# Nanobody replacements against a GreA/GreB domain

A phenylalanine lies on a strand of our target, offering an aromatic ring amid polar neighbours. The target is a GreA/GreB transcription elongation factor C-terminal domain-containing protein from Mucilaginibacter, and the binder is a nanobody. All structures and binding effects here come from computer prediction, not from experiment.

Target: MRTIPLILTKEEYKLLTDQYESVTTPVFNKQKLFQELKDAKIVGPQSMPLNVVSSNSDVLIWNINKNQTFSISIVAEDSPERGTNKIRVTDPIVVALLGYPAGAMTEWEMKDGINKFKVISVGQGRVDDALAGHHRS

Starting nanobody: QVQLVESGGGLVQPGGSLRLSCAASRSIFSFNVMGWYRQAPGKERESVASHGIGVPNNYADSVKGRFTISRDNAKNTVYLQMNSLKPEDTAVYYCTTFNLRSGDSSWGQGTQVTVSS

Predicted complex (target, then binder):
Amino acid sequence: MRTIPLILTKEEYKLLTDQYESVTTPVFNKQKLFQELKDAKIVGPQSMPLNVVSSNSDVLIWNINKNQTFSISIVAEDSPERGTNKIRVTDPIVVALLGYPAGAMTEWEMKDGINKFKVISVGQGRVDDALAGHHRS
Amino acid sequence: QVQLVESGGGLVQPGGSLRLSCAASRSIFSFNVMGWYRQAPGKERESVASHGIGVPNNYADSVKGRFTISRDNAKNTVYLQMNSLKPEDTAVYYCTTFNLRSGDSSWGQGTQVTVSS
Repeated sequence: MRTIPLILTKEEYKLLTDQYESVTTPVFNKQKLFQELKDAKIVGPQSMPLNVVSSNSDVLIWNINKNQTFSISIVAEDSPERGTNKIRVTDPIVVALLGYPAGAMTEWEMKDGINKFKVISVGQGRVDDALAGHHRS
Repeated sequence: QVQLVESGGGLVQPGGSLRLSCAASRSIFSFNVMGWYRQAPGKERESVASHGIGVPNNYADSVKGRFTISRDNAKNTVYLQMNSLKPEDTAVYYCTTFNLRSGDSSWGQGTQVTVSS
């Protein structure tokens, strides 16, 4: 579906390759990963464009099928998890979007079926200036 | 699997108000995007409101300014406050959830809202 290759670090490329090889990954997702990984561009972390979803990004996402918008903060598996929007790099929503730039759309088969996502914006994983208290509501 | 049970529907006159409740069988405060949909007879199901994670709540244009979604995490409950009701709001209203970690979703069985004089 996309005409522009994913931009990935070596570590992110390995993560997606592991997902492609996993027996639990749906056939639809394997087919998508095969096409995406074939043409992926591998970059160093310091060369990762600021508008591309990476393993430390904050991402604003629109789930088109559900007409729902949400923001996630992507964290590594070994990072302390805090708050309700800290999503591991290995969780399905992140695997679906890794390497895509802001404005891109892609489909991914979730447990409830195929969903179409749009990456609305991508930011750095900054800690908010006023992080206390926001996690309670 | 999260089970969702809606309540608070009923018959109301145009201009009236109702508050719908959606009780979840387990915690919904982590990773769940909650939403309300409705389906009128003979029509497609449509999104009405969503309680975003990390973003403002979102509403269908037809209900903006009249409906408000809210969440009480301690009670595992989501609400839809519906004001200035119109006959075209008549529908079965469904609560939904989408889990950002697992990709699972759930739907309630629905509650009927009828707006008629």

Residues are numbered sequentially along each chain, not by an antibody scheme. That phenylalanine is target F70, which the binder meets with V33 in CDR1, V55 in CDR2 and L100 in CDR3. CDR3 also reaches the target's charged K66, D91, K111 and D112. Each mutant is built from the running best and compared with it.

## L100→F and G103→F

Problem: How does CDR3 take two new rings, L100→F and G103→F?

Solution: The mutant ranks far worse, with no reliable pose. L100 originally rests against target F70, while G103 skims the target's M110, K111 and D112. The rings may be too bulky, but their effects cannot be separated. The starting design stays.

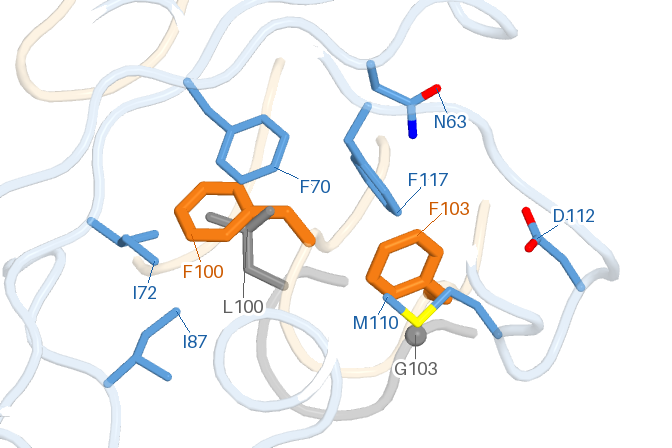
L100→F and G103→F near target F70, M110 and D112, with old side chains gray, new ones orange and target residues blue. In every panel, a dashed line is a polar contact in that particular model; the description keeps to bonds found in a majority of the models.

## T96→Y and S105→T

Problem: What follows from T96→Y and S105→T in CDR3?

Solution: Predicted affinity decreases sharply, and the model cannot place the mutant with confidence. In the starting design, T96 grazes target Q68 and S105 hydrogen-bonds to target D112. Tyrosine is much the larger change and may crowd the interface. Neither replacement is kept.

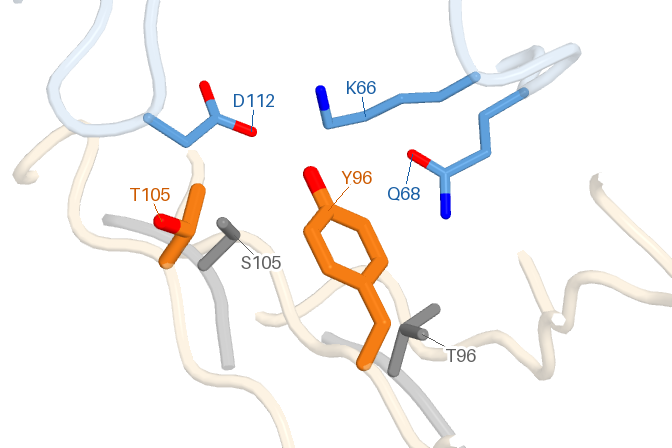
T96→Y and S105→T with target K66, Q68 and D112.

## F98→A and D104→Q

Problem: Can CDR3 trade a ring and a charge through F98→A and D104→Q?

Solution: The pair is expected to hurt badly, and no convincing complex emerges. Alanine removes the ring that lies against target K66, and glutamine cannot reproduce the salt bridge from D104 to target K111. Either loss could matter, and both replacements are dropped.

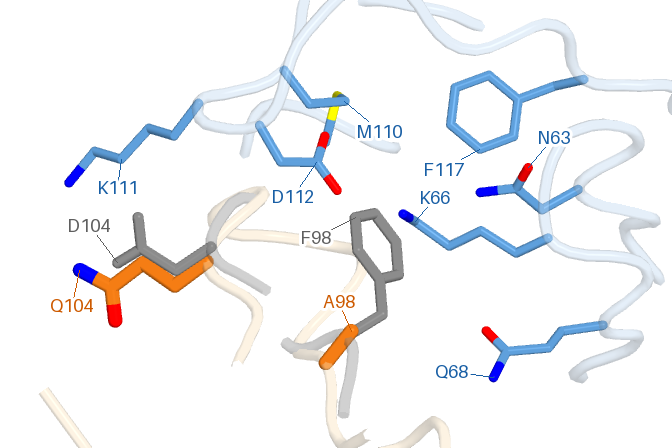
F98→A and D104→Q, laid onto the earlier pose, near target K66, K111 and D112.

## F31→T, F98→G and D104→Y

Problem: What about F31→T in CDR1, with F98→G and D104→Y in CDR3?

Solution: This mutant is expected to be a much weaker binder, and its placement is uncertain. It gives up the rings touching target I87 and K66, plus the charge paired with target K111. The starting design remains the running best.

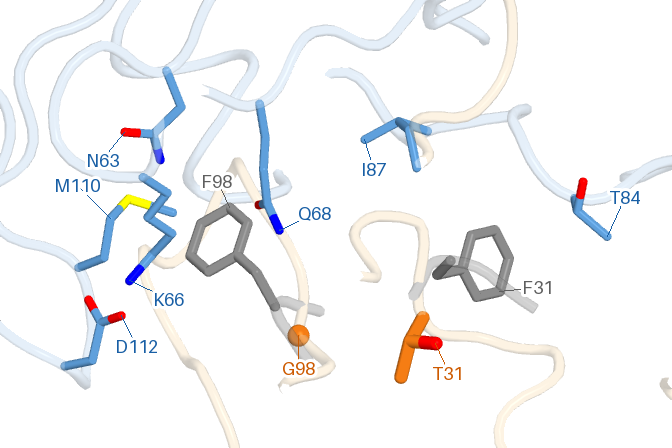
F31→T and F98→G, laid onto the earlier pose, near target K66, T84 and I87.

## S30→Y, V55→A and S102→D

Problem: How do S30→Y, V55→A and S102→D fare, one in each CDR?

Solution: Predicted affinity increases, making this the running best. S30 only brushes target T84, whereas Y30 settles against G83 in the same target loop. A55 keeps valine's contacts with target T69 and F70. D102 turns a glancing contact into a backbone-to-backbone hydrogen bond with target K111.

Binder S47, S50 and I53 also gain hydrogen bonds to target K66, N67 and S71, respectively. The gain may reflect a closer overall fit and belongs to the trio together.

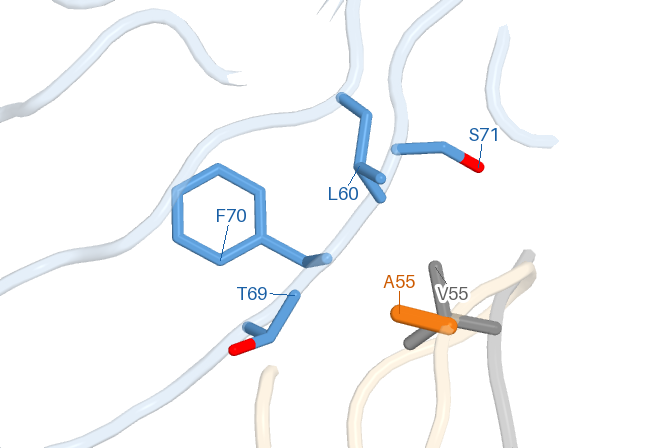
V55→A beside target T69, F70 and S71.

## F98→K and S105→D

Problem: What happens when F98→K and S105→D add charges to CDR3?

Solution: They are predicted to be strongly deleterious, leaving no dependable pose. F98 in the running best nestles among the target's K66, M110, D112 and N115, and S105 bonds to D112. Lysine near target K66 and aspartate near target D112 could each be repelled. Both are discarded.

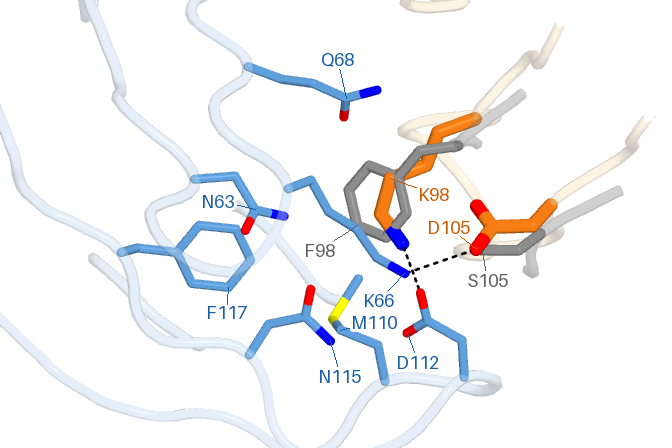
F98→K and S105→D near target K66, M110, D112 and N115.

## F31→Y, F98→E and S105→G

Problem: Where do F31→Y, F98→E and S105→G leave the binder?

Solution: It ranks far worse, and the running best holds. E98 forms a salt bridge with target K66, but sits near the like-charged target D112 and lacks the ring's packing. Target D112 also loses its hydrogen bonds to binder positions 103 and 105. Y31 swaps a faint contact with target I87 for faint ones with G83 and T84. The new salt bridge apparently cannot repay the losses.

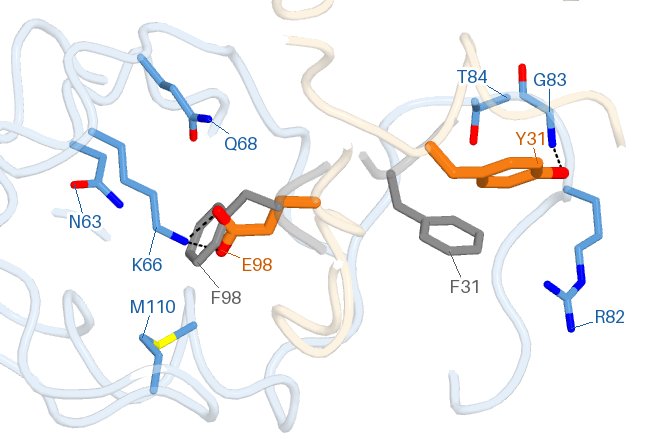
F31→Y and F98→E with target K66, G83, T84 and M110.

## V33→I and D104→E

Problem: What does one extra carbon apiece do in V33→I and D104→E?

Solution: The pair is expected to help, and both replacements join the running best. Like valine, I33 lies against target Q68 and F70, perhaps filling the space more fully. E104 makes less contact with target K111 than D104 does, so the contacts offer no clear explanation.

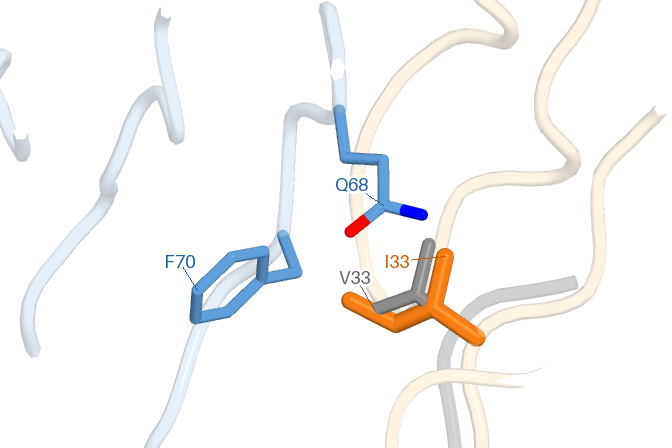
V33→I against target Q68 and F70.

## S50→N, N58→Y and G103→H

Problem: How does the interface respond to S50→N and N58→Y in CDR2, plus G103→H in CDR3?

Solution: Predicted affinity decreases steeply, so none is kept. N50 retains serine's bond to the target N67 backbone and adds one to K66. Y58 still touches target N67 but forfeits asparagine's hydrogen bonds to N67 and T69.

H103 bonds to target D91 and presses on P92, I93 and M110, giving up glycine's backbone bond with target D112. Binder F98 slips off target K66 and D112, suggesting that the new contacts displace more useful ones.

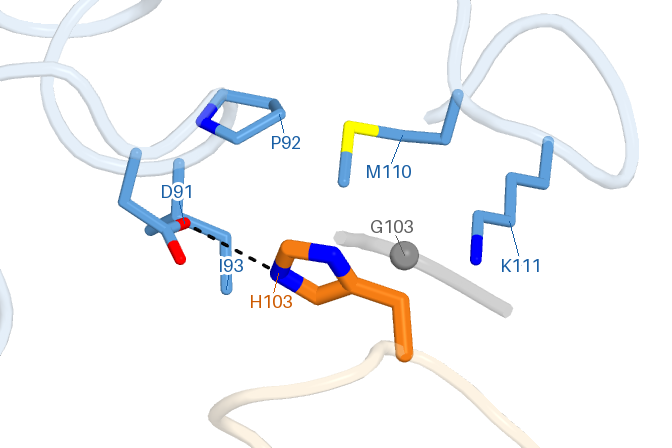
G103→H among target D91, P92, I93 and M110.

## N99→D and S105→T

Problem: Do the modest CDR3 replacements N99→D and S105→T matter?

Solution: The mutant ranks worse and is set aside. Neither residue at 99 has a stable target contact, and T105 preserves serine's bond to target D112. The cost may be indirect: binder R101 loses its salt bridge with target D91, and binder F31 leaves target I87.

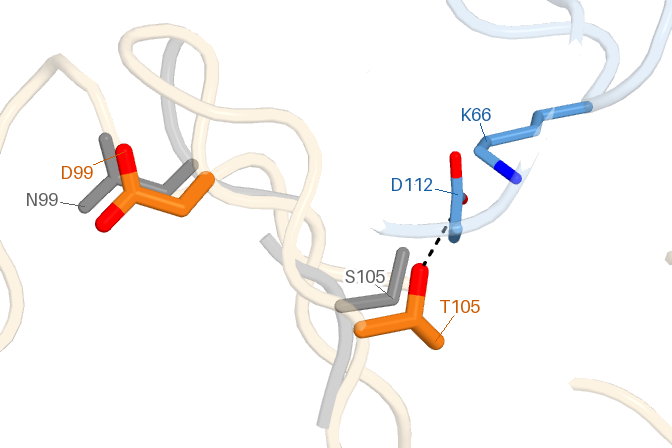
N99→D and S105→T with target K66 and D112.

## A55→N and P56→S

Problem: What comes of making CDR2 more polar with A55→N and P56→S?

Solution: The pair is expected to hurt considerably, and the running best stands. A55 fits against target T69 and F70, whereas N55 finds no lasting partner. S56, like proline, touches the target only lightly, and binder N58 loses its hold on target N67. A small nonpolar residue may suit 55 better, and losing proline may loosen the loop.

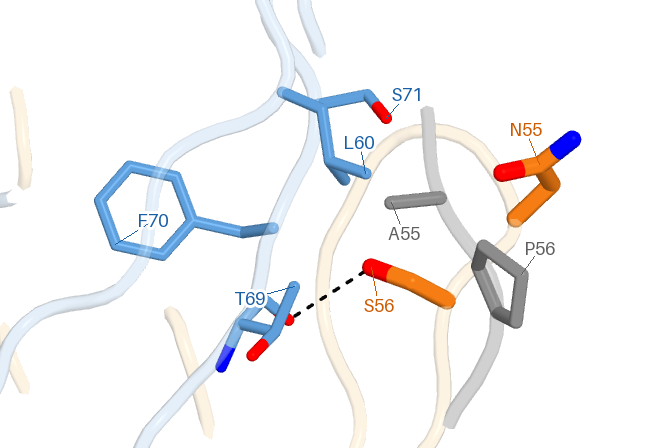
A55→N and P56→S, with the old binder laid onto the new pose, near target T69, F70 and S71.

## F31→I and L100→I

Problem: How do isoleucines fare in CDR1 and CDR3, as F31→I and L100→I?

Solution: This is expected to be a stronger binder and becomes the running best. I31 only skims the target I87 that phenylalanine leans on, while I100 keeps leucine's contact with target F70.

The gains appear next door: binder R101 and D102 form backbone-to-backbone hydrogen bonds with target I93 and K111, respectively, and D102 meets target P92. Isoleucine branches close to the backbone, which may help shape CDR3, although neither replacement is tested alone.

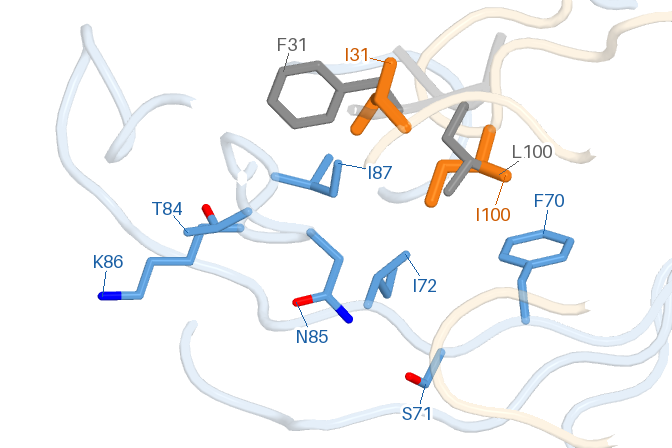
F31→I and L100→I near target F70, N85 and I87.

## Y30→L, I53→T and E104→D

Problem: What is the effect of smaller side chains in Y30→L, I53→T and E104→D?

Solution: The set is predicted to be deleterious and is not carried forward. L30 touches target T84 but loses tyrosine's contact with G83. T53 keeps only part of isoleucine's hydrogen bonding to target S71. E104 in the running best now forms a salt bridge with target K111, which the shorter D104 merely rests against here.

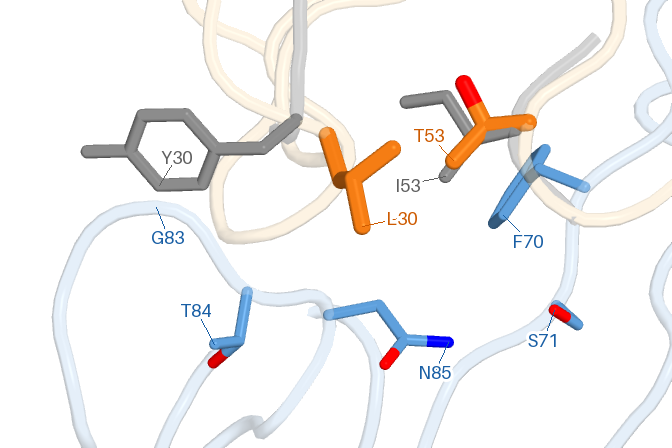
Y30→L and I53→T near target S71, G83 and T84.

## Y30→R, G54→R and D102→S

Problem: How does the binder do with the added positive charge of Y30→R, G54→R and D102→S?

Solution: Predicted affinity decreases, leaving the running best unchanged. R30 keeps tyrosine's contact with target G83 but not T84, and R54 preserves glycine's backbone bond to target S71. S102 loses aspartate's salt bridge and backbone bond with target K111, while binder R101 lets go of target I93. A loosened CDR3 is a plausible cause.

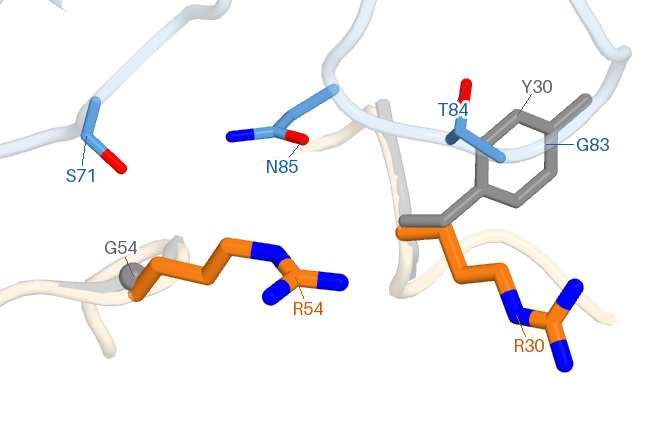
Y30→R and G54→R near target S71, G83 and T84.

## G52→L, F98→N and S105→G

Problem: What results from G52→L in CDR2, with F98→N and S105→G in CDR3?

Solution: The mutant ranks far worse and is dropped. The binder shifts, and none of the new residues holds a stable target contact. Gone are G52's light touch on target T69, F98's packing against target K66, D112 and N115, and S105's bond to D112. Binder I53 also loses its backbone pairing with target S71, perhaps because leucine crowds CDR2.

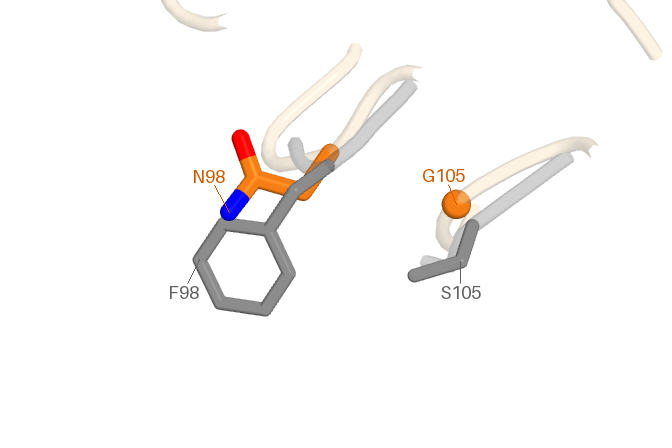
G52→L and F98→N and S105→G are the replacements in this mutant, with the last two shown, the old binder laid onto the new pose and no target residue close enough to draw.

## R101→M and G103→D

Problem: What do R101→M and G103→D do in the middle of CDR3?

Solution: They are predicted to be highly deleterious, and neither is kept. Neutral M101 loses arginine's salt bridge with target D91 and its backbone bond with target I93. D103 contacts target M110 and K111 in place of glycine's backbone bond with D112. As in the H103 mutant, binder F98 leaves target D112, hinting that a side chain at 103 disturbs the loop.

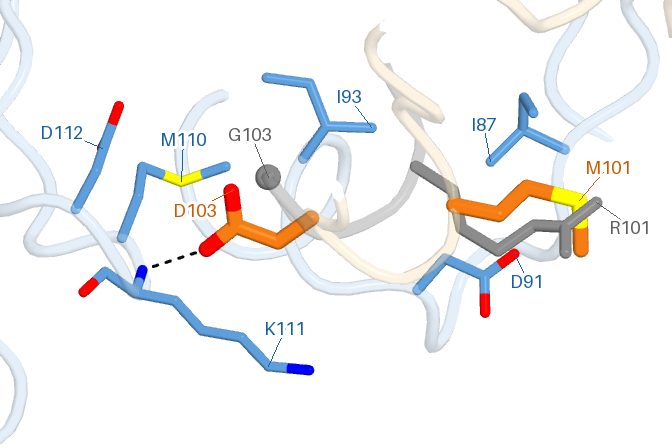
R101→M and G103→D near target D91, I93, K111 and D112.

## I100→L and D102→S

Problem: What happens on restoring starting residues with I100→L and D102→S?

Solution: The mutant ranks worse, so I100 and D102 stay. L100 still meets target F70, but S102 only grazes target P92 and K111, without aspartate's salt bridge or backbone bond. Binder R101 again loses target I93. Both D102→S mutants share these losses, which suggests that aspartate helps seat the loop.

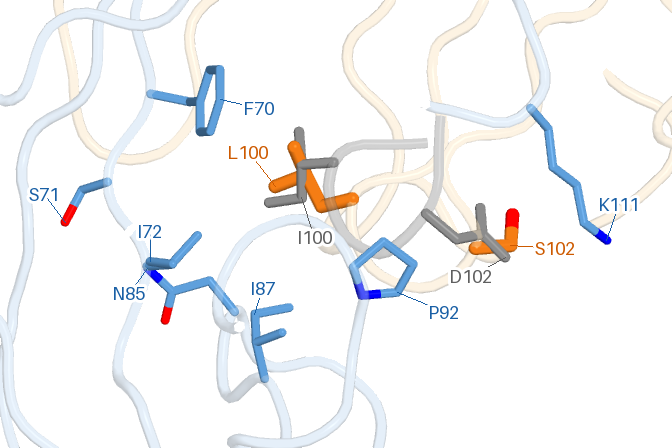
I100→L and D102→S with target F70, P92 and K111.

## The overall best

The best design carries S30→Y, F31→I, V33→I, V55→A, L100→I, S102→D and D104→E. It ranks far better than the start, and its interface is predicted with confidence.

Final nanobody: QVQLVESGGGLVQPGGSLRLSCAASRSIFYINIMGWYRQAPGKERESVASHGIGAPNNYADSVKGRFTISRDNAKNTVYLQMNSLKPEDTAVYYCTTFNIRDGESSWGQGTQVTVSS

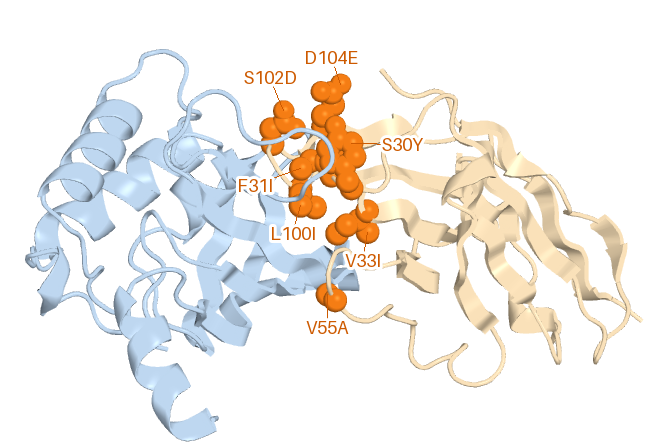
The final complex, with the target pale blue, the binder pale orange and side chains that differ from the start as orange spheres.

## What this target wants

These preferences are inferred from replacements made in groups. Around target F70, the predictions favor aliphatic side chains: isoleucine at binder positions 33 and 100, and alanine at 55. They also favor Y30 against the target's G83–T84 loop, and hydrogen bonds from binder S47, S50, I53, G54, N58 and Y59 along the target's K66–S71 stretch.

In CDR3, they favor the F98 ring against target K66, D112 and N115, with complementary charges nearby: R101 for target D91, and D102 and E104 for target K111. Small G103 and S105 supply hydrogen bonds to target D112.

The predictions argue against removing the ring at 98, adding a side chain at 103, or making 55 polar. Every mutant that does one of these ranks far worse, even when it gains new contacts.